A histidine on one of the target's helices lies in the middle of this binding site, with serines and a lysine to one side and a nonpolar patch to the other. The target is an AraC family transcriptional regulator from Phyllobacteriaceae, possibly a single domain of it, and the binder is a helical minibinder of 72 residues.

Target sequence: MALASLIAREIESDQPFHERHLDGLVDGFLTLLFDIRLEPERRRPALSEAQLRQAMAYIDAHCLETIRLSDLAGEVGLSETYFSHAFKAAAGVSPHRWVMQERVRRAQTLLREGDQPVSWVAAQCGFADQAHFSRVFRSVTGMTPGAWKREQ

Starting binder: MMSRKAKARLIRMMRNYFLAKGDEEAARYYAQALAGLDDGDSDDAIEDVRNDLYFSPDEDGRRLYNLVERAL

In silico complex, binder last:
């Protein structure tokens, strides 16, 4: 079962009747797995300052498009598994959050400089619909796009 | 807004997913986040879910990302 389908069912379901049984089995298996691991701690690569700047520049250049994590991680020579955690540790926010913040920054410029409708600004900044844009904008700035524009 | 119960389910499913993939480090991360829910600190884990879904190569990833965003 694809991860997306599984999670969609959980979000739409109030109380799946078999979830508790599955959890018990997985929790027990995970505990056993952790208990029998005798290998030394793995060393994880951290992003250097240069790698962080490179990743940020890539996001800023491509934030209005679909960004593949493989391309982003490859930009700095890391696996996808390590990249998101290393980026968050260095930047203070996830790559997803960084993309959203940059899109909002560009939206602020458009709202300040023009008379275009909020829906047009949302589309220009890579958002598929205005409702999602408004939620992200509020999450980043603390207010709706319309309210923010009026304060300019 | 997603309830605490719904957040716990989502984090638990991410743990199960990575365990099935053999990614023990990611599975351990989400297991620890799930255990910490009683301390009320789930927002970092939910943002990590958003990140993982946003960048998912799965053709269902966009649909699921949008569903999670509407629930949050």
């Amino acid at each position: 079962m694809a991860l997306a389908s599984l999670i969609a069912r959980e979000i739409e379901s109030d109380q799946p009747f078999h979830e508790r049984h599955l959890d018990g089995l997985v929790d027990g298996f995970l505990t056993l797995l952790f208990d029998i691991r005798l290998e030394p701690e793995r060393r994880r690569p951290a992003l250097s300052e240069a790698q962080l700047r490179q990743a940020m520049a890539y996001i800023d250049a491509h934030c209005l498009e679909t960004i593949r994590l493989s391309d982003l991680a490859g930009e700095v020579g890391l696996s996808e598994t390590y990249f998101s955690h290393a980026f968050k540790a260095a930047a203070g926010v996830s790559p997803h959050r960084w993309v959203m913040q940059e899109r909002v920054r560009r939206a602020q410029t458009l709202l300040r400089e023009g008379d275009q409708p909020v829906s047009w600004v949302a589309a220009q900044c890579g958002f598929a619909d205005q409702a999602h844009f408004s939620r992200v904008f509020r999450s980043v700035t603390g207010m709706t796009p319309g309210a923010w524009k009026r304060e300019q | 807004m997603m309830s605490r119960k719904a957040k716990a389910r989502l984090i638990r499913m991410m743990r199960n997913y990575f365990l099935a993939k053999g990614d023990e480090e990611a599975a351990r991360y989400y297991a620890q986040a799930l255990a910490g829910l009683d301390d009320g600190d789930s927002d970092d884990a939910i943002e990590d879910v958003r990140n993982d879904l946003y960048f998912s190569p799965d053709e269902d990833g966009r649909r699921l990302y949008n569903l999670v965003e509407r629930a949050l």

All structures here are computed, as is whether binding rises or falls, and no measurement has checked either. Each candidate makes its changes to the binder and is compared with the running best, initially the starting design.

## Candidate 1: positions 62 and 64

What happens on changing arginine 62 to tyrosine and leucine 64 to isoleucine? Arg62 has no steady target contact, while Leu64 rests against the target's Ala4, Ile7 and Ala8.

Prediction: Binding stays about the same, and the starting design is kept. Tyr62 only grazes target Ala128, and Ile64 retains Ala4 and Ile7, so the nonpolar contact is probably much as before.

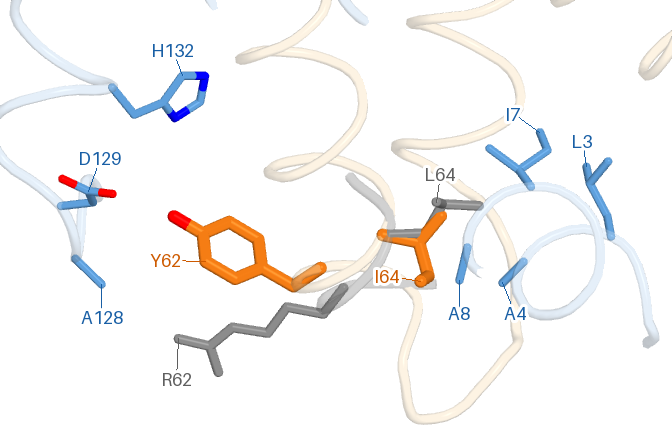
Leucine 64 to isoleucine and arginine 62 to tyrosine, with old side chains gray, new ones orange and target residues, including Ile7 and Ala128, blue. Each close-up shows one of several predicted models, with close polar atoms joined by dashes; the text counts only contacts that most of the models share.

## Candidate 2: positions 47 and 54

What about glutamate 47 to lysine with tyrosine 54 to leucine? Glu47 hydrogen-bonds to target Ser94 and His96. Tyr54 lies against His96 and Met100 and hydrogen-bonds to Arg103.

Prediction: The pair is predicted to impair binding greatly and is dropped. No reliable complex emerges. Reversing a charge and removing an aromatic ring could each be responsible.

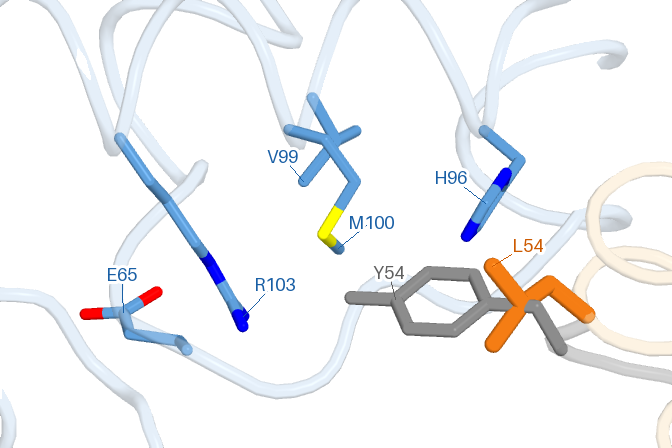
Tyrosine 54 to leucine, overlaid on the earlier pose, with target His96, Met100 and Arg103.

## Candidate 3: positions 50 and 64

How does the binder fare with arginine 50 to glutamine and leucine 64 to methionine? Arg50 leans on target His96, and Leu64 on Ala4, Ile7 and Ala8.

Prediction: A large improvement in binding is predicted, making this the running best. Gln50 still meets His96, while Met64 moves to target Leu3. Binder Glu47 gives up its bond to His96 and engages Ser94 more closely, and binder Arg12 gains a salt bridge to Asp27. Removing positive charge near the target's Arg97 may help, as may methionine's flexibility, but neither change is tested alone.

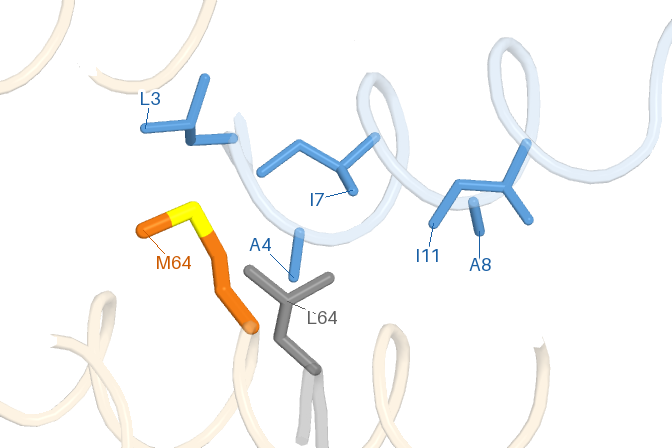
Leucine 64 to methionine, with target Leu3, Ala4, Ile7 and Ala8.

## Candidate 4: positions 29 and 44

What follows from tyrosine 29 to phenylalanine and aspartate 44 to lysine? Tyr29 touches target His85. Asp44 holds target Lys88 through a salt bridge and a backbone hydrogen bond.

Prediction: These changes are predicted to impair binding severely and are discarded. The binder cannot be placed with confidence. Setting one lysine against another is the likelier cause, though the lost tyrosine hydroxyl may contribute.

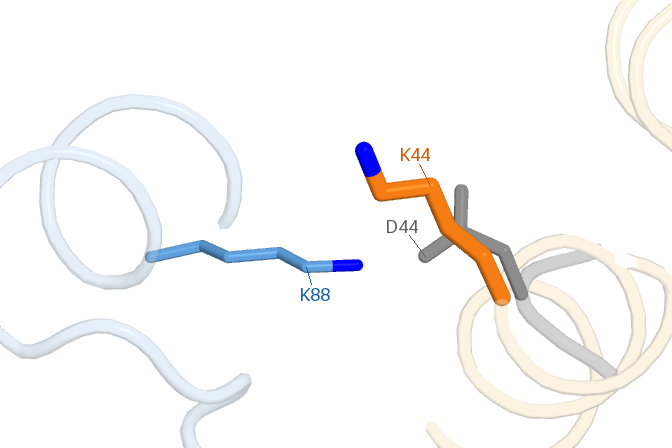
Aspartate 44 to lysine, beside target Lys88.

## Candidate 5: positions 19 and 50

What do leucine 19 to tyrosine and glutamine 50 to serine do together? Leu19 sits against target Leu30, and Gln50 against His96.

Prediction: They are predicted to impair binding, so the running best stands. Tyr19 meets target Phe34 instead, Ser50 hardly reaches His96, and binder Glu47 loses its hold on Ser94. Serine may be too short to support this region, although the tyrosine could share the blame.

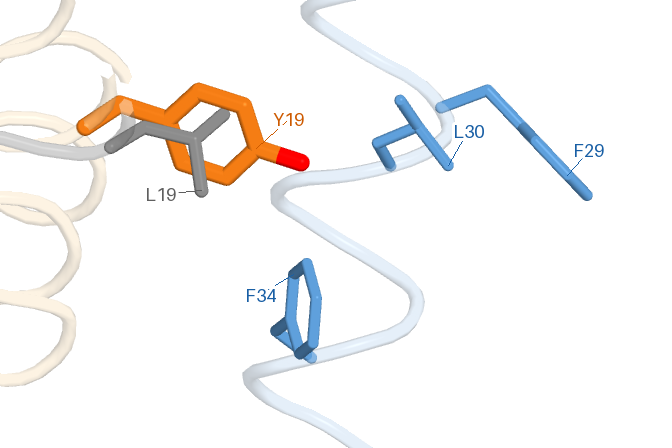
Leucine 19 to tyrosine, with target Phe29, Leu30 and Phe34.

## Candidate 6: positions 28 and 65

What is the effect of arginine 28 to methionine with tyrosine 65 to phenylalanine? Arg28 lies along target Phe34. Tyr65 hydrogen-bonds to His96 and touches both it and His132.

Prediction: Binding is predicted to be greatly impaired, and both changes are set aside. No trustworthy pose results. Phenylalanine lacks the hydroxyl for the His96 bond, a plausible cause that this pair cannot isolate.

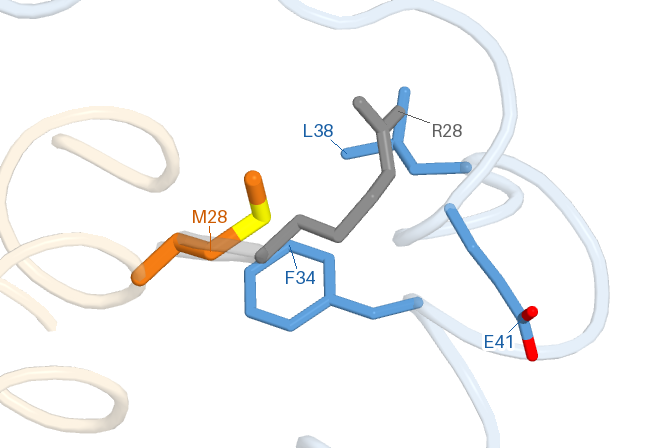
Arginine 28 to methionine, with target Phe34, Leu38 and Glu41.

## Candidate 7: position 28

What if the only change is arginine 28 to isoleucine? The arginine, in the binder's second helix, contacts target Phe34.

Prediction: Little changes in predicted binding, and Arg28 stays. Ile28 has no steady target partner, so the Phe34 contact seems dispensable. This points toward position 65 in the previous candidate, though methionine and isoleucine need not behave alike.

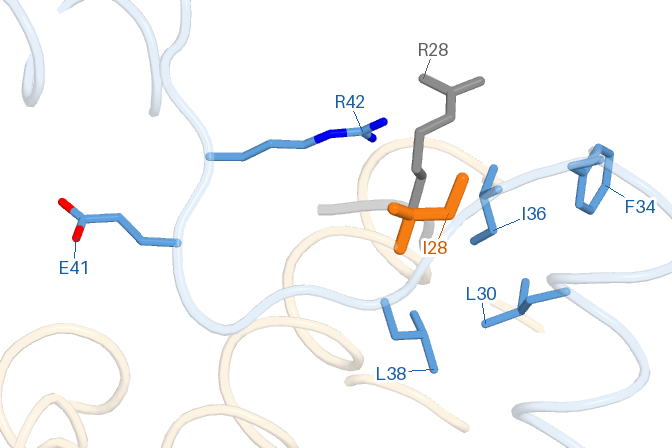
Arginine 28 to isoleucine, with target Leu30, Phe34 and Leu38.

## Candidate 8: positions 10 and 51

How about leucine 10 to phenylalanine and asparagine 51 to serine? Leu10 has no lasting target contact. Asn51 hydrogen-bonds to target Ser84 and the His96 backbone, and nestles against Ser94 and His96.

Prediction: The combination is predicted to impair binding and is not kept. Phe10 just brushes target Ile11. Ser51 preserves the His96 contacts but loses Ser84 and Ser94, suggesting that it is too short to span the site.

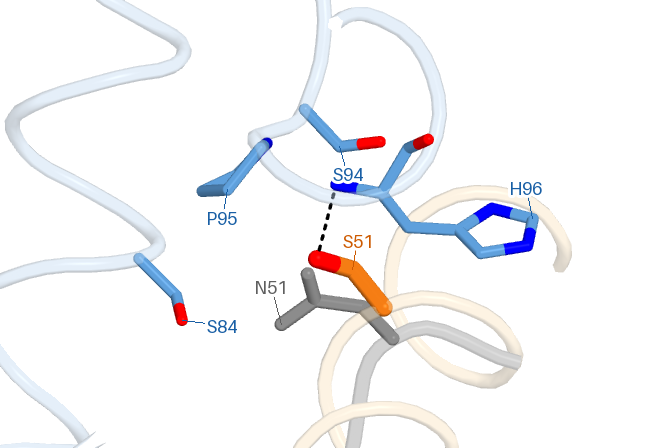
Asparagine 51 to serine, with target Ser84, Ser94, Pro95 and His96.

## Candidate 9: position 63

Does changing arginine 63 to methionine matter? Arg63, in the fourth helix, makes no steady contact with the target.

Prediction: Binding is essentially unchanged, as is the running best. Met63 reaches target Ala4 and binder Leu10 picks up Ile7, but these peripheral contacts apparently add little.

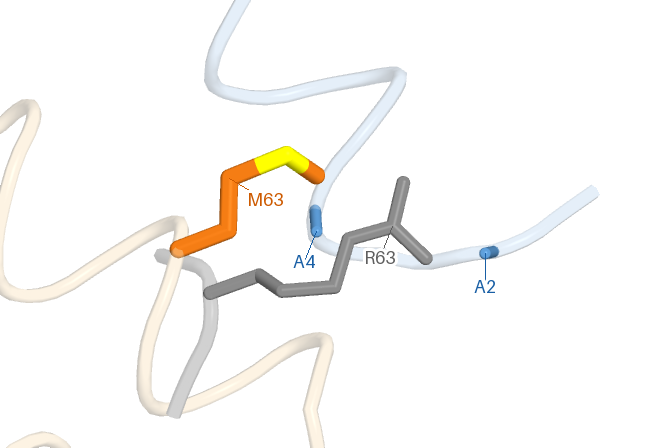
Arginine 63 to methionine, near target Ala2 and Ala4.

## Candidate 10: positions 47 and 70

What comes of glutamate 47 to arginine and arginine 70 to lysine? Glu47 hydrogen-bonds to the side chain and backbone of target Ser94, while Arg70 skims Arg135.

Prediction: A large impairment of binding is predicted, and neither change is carried forward. Lys70 settles against Arg135, but Arg47 loses the Ser94 bonds and sits close to target Arg97. Binder Glu69 also loses its bond to His132. Repulsion at position 47 is a likely factor, consistent with the earlier lysine.

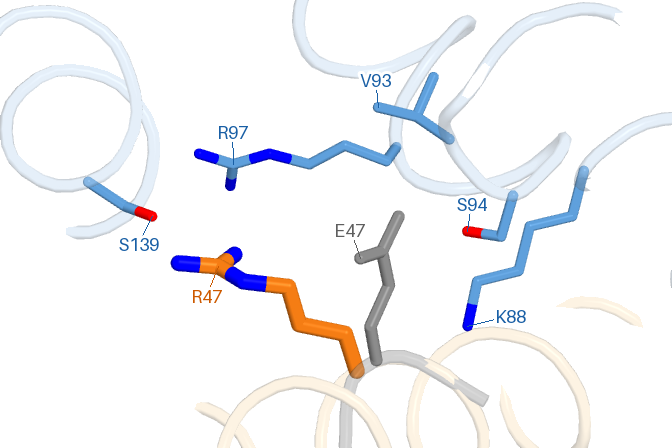
Glutamate 47 to arginine, with target Lys88, Ser94 and Arg97.

## Candidate 11: position 31

What does alanine 31 to serine do? Ala31 faces the ring of target Phe34.

Prediction: The effect on binding is negligible, so alanine remains. Ser31 keeps the same contact, probably because it is similarly small.

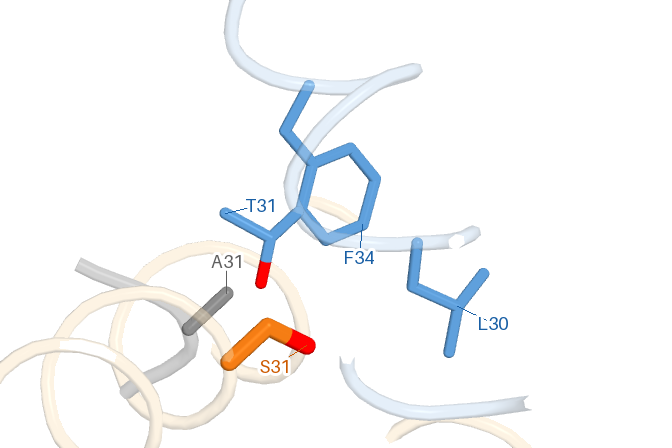
Alanine 31 to serine, with target Leu30, Thr31 and Phe34.

## Candidate 12: position 68

How does the design respond to valine 68 to glycine? Val68, in the fourth helix, only lightly touches target Ile7.

Prediction: This change is predicted to impair binding greatly and is rejected. No dependable pose is found. So faint a contact hardly explains the loss, but glycine may leave a cavity or loosen the helix carrying binder Tyr65 and Glu69.

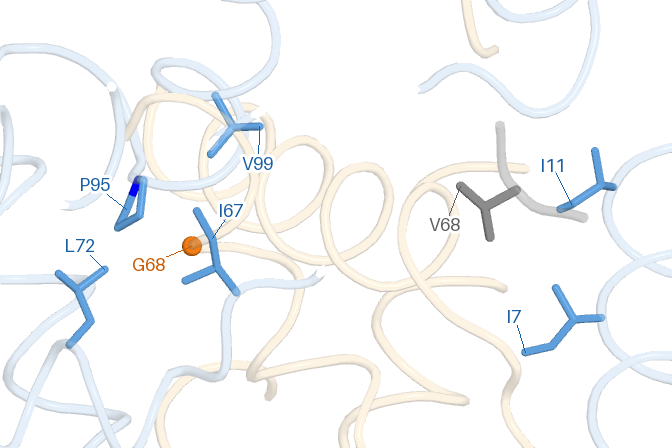
Valine 68 to glycine, overlaid on the earlier pose, with target Ile7, Ile67, Pro95 and Val99.

## Candidate 13: positions 57 and 72

What happens with proline 57 to glutamate and leucine 72 to methionine? Pro57 is in a loop and Leu72 ends the chain, and neither steadily touches the target.

Prediction: The pair is predicted to improve binding and becomes the running best. Glu57 grazes target Arg68, and Met72 grazes Arg135. An acid near an arginine may help, but such light contacts do not settle which change matters.

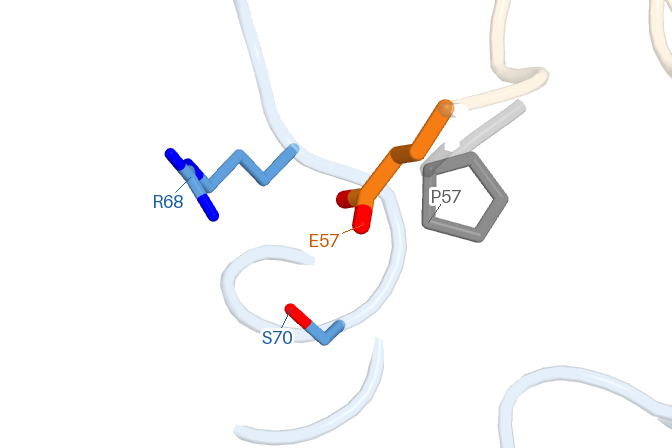
Proline 57 to glutamate, near target Arg68 and Ser70.

## Candidate 14: position 67

What about leucine 67 to glutamate? In the running best, this fourth-helix leucine has no steady target partner.

Prediction: Glutamate is predicted to improve binding and is carried into the new running best. It has no steady partner either, so contacts do not explain the gain. A charged side chain may simply suit an exposed position better.

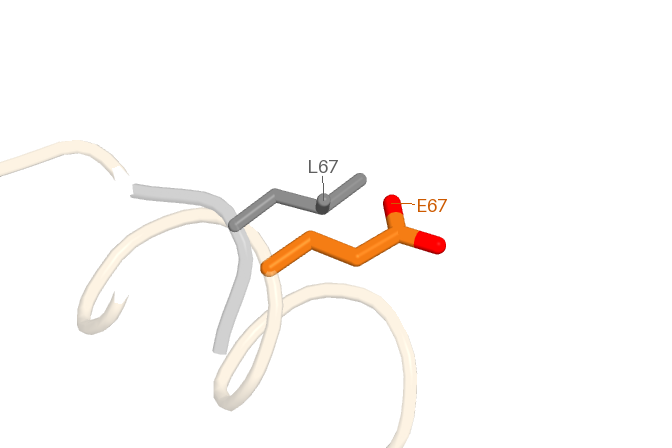
Leucine 67 to glutamate, with no target residue close enough to draw.

## Candidate 15: positions 54 and 65

How do tyrosine 54 to tryptophan and tyrosine 65 to glutamine fare? Tyr54 rests on target His96 and Met100, while Tyr65 both touches and hydrogen-bonds to His96.

Prediction: Together they are predicted to impair binding sharply, and both tyrosines stay. Trp54 adds target Val99 to its contacts, but Gln65 has no steady partner. Binder Gln50 and Phe55 also lose His96. Weaker packing around the histidine probably underlies the result, and either change could cause it.

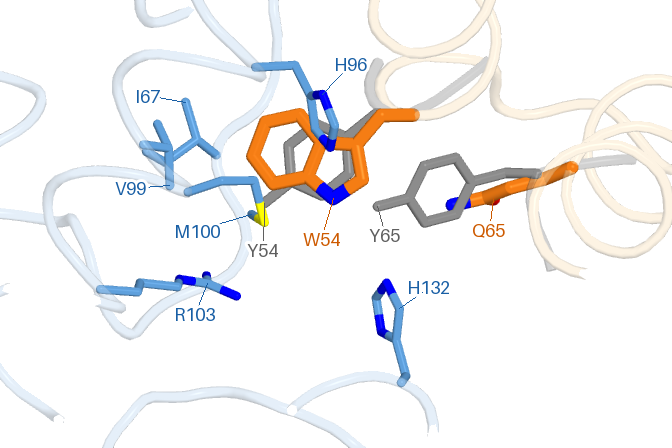
Tyrosine 54 to tryptophan and tyrosine 65 to glutamine, with target His96, Val99, Met100 and His132.

## Candidate 16: position 51

What is the effect of asparagine 51 to threonine? Asn51 links target Ser84 and the His96 backbone through hydrogen bonds.

Prediction: Binding is predicted to be greatly impaired, so asparagine is retained. Thr51 lies against target Pro95 without either bond, the binder shifts, and its Glu47 lets go of Ser94. Like serine, threonine seems to lack the amide's reach, and its branching may add crowding.

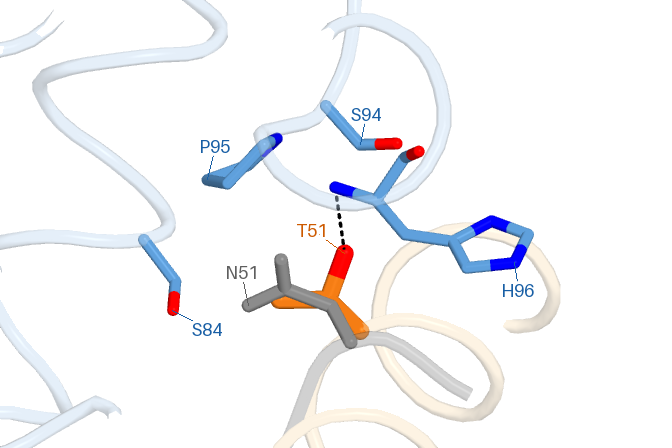
Asparagine 51 to threonine, with target Ser84, Ser94, Pro95 and His96.

## Candidate 17: position 50

What does glutamine 50 to serine do by itself? Gln50 lies against target His96.

Prediction: It is predicted to impair binding greatly and is dropped. The complex has no well-defined pose. Echoing candidate 5, this suggests that the position needs enough length to reach the histidine.

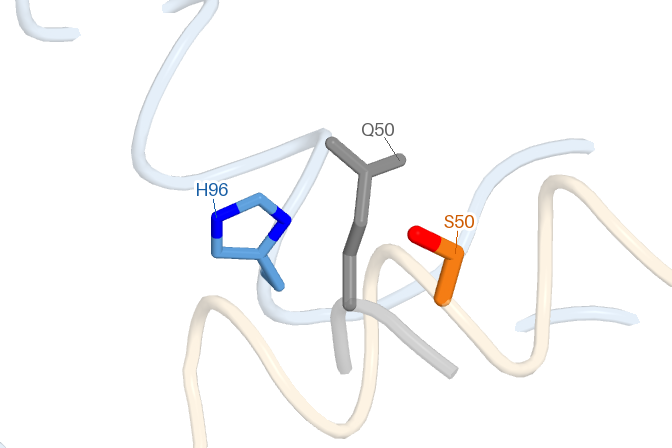
Glutamine 50 to serine, overlaid on the earlier pose, beside target His96.

## Candidate 18: positions 47 and 57

What follows from glutamate 47 to phenylalanine and glutamate 57 to aspartate? Glu47 hydrogen-bonds to target Ser94, and Glu57 brushes Arg68.

Prediction: The predicted impairment of binding is large, and the running best holds. Phe47 barely meets Ser94 and Arg97, and Asp57 has no steady contact. Losing the hydrogen-bond acceptor at position 47 would fit all three replacements there, though each comes with a second change.

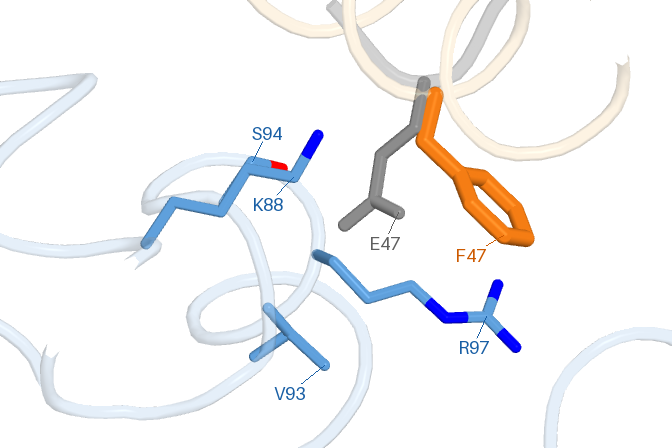
Glutamate 47 to phenylalanine, with target Lys88, Ser94 and Arg97.

## The resulting design

The overall best is candidate 14, predicted to bind far better than the start. It carries arginine 50 to glutamine, proline 57 to glutamate, leucine 64 to methionine, leucine 67 to glutamate and leucine 72 to methionine.

Final binder: MMSRKAKARLIRMMRNYFLAKGDEEAARYYAQALAGLDDGDSDDAIEDVQNDLYFSEDEDGRRMYNEVERAM

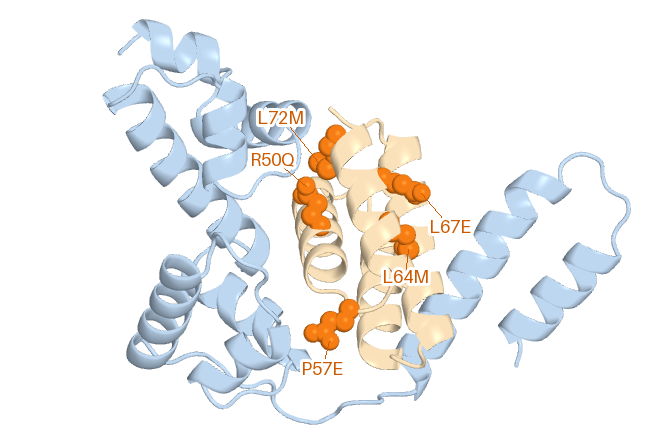
The whole final complex, with the target pale blue, the binder pale orange and side chains that differ from the start as orange spheres.

## What this target wants

The predictions favor a binder that surrounds target His96. Asn51 supplies an amide that bridges the histidine's backbone to Ser84, and Gln50 a neutral side chain long enough to lie against it. Tyr54 adds an aromatic ring and Tyr65 a ring with a hydroxyl, though the tyrosines are changed only in pairs with other changes.

Acids are favored alongside, with binder Glu47 at target Ser94 and binder Asp44 at Lys88. Other modelled contacts are never changed directly. Binder Asp48 also pairs with Lys88, Phe55 covers the nonpolar Ile67, Leu69 and Pro95, Glu69 bonds to His132, and Arg12 and Arg15 pair with Asp27.

Binder positions 28, 31, 62 and 63 tolerate some variation, and position 67 favors glutamate over leucine. The predictions argue against positive charge at 44 or 47, a nonpolar ring at 47, short side chains at 50 or 51, replacing the tyrosines around His96, and glycine at 68.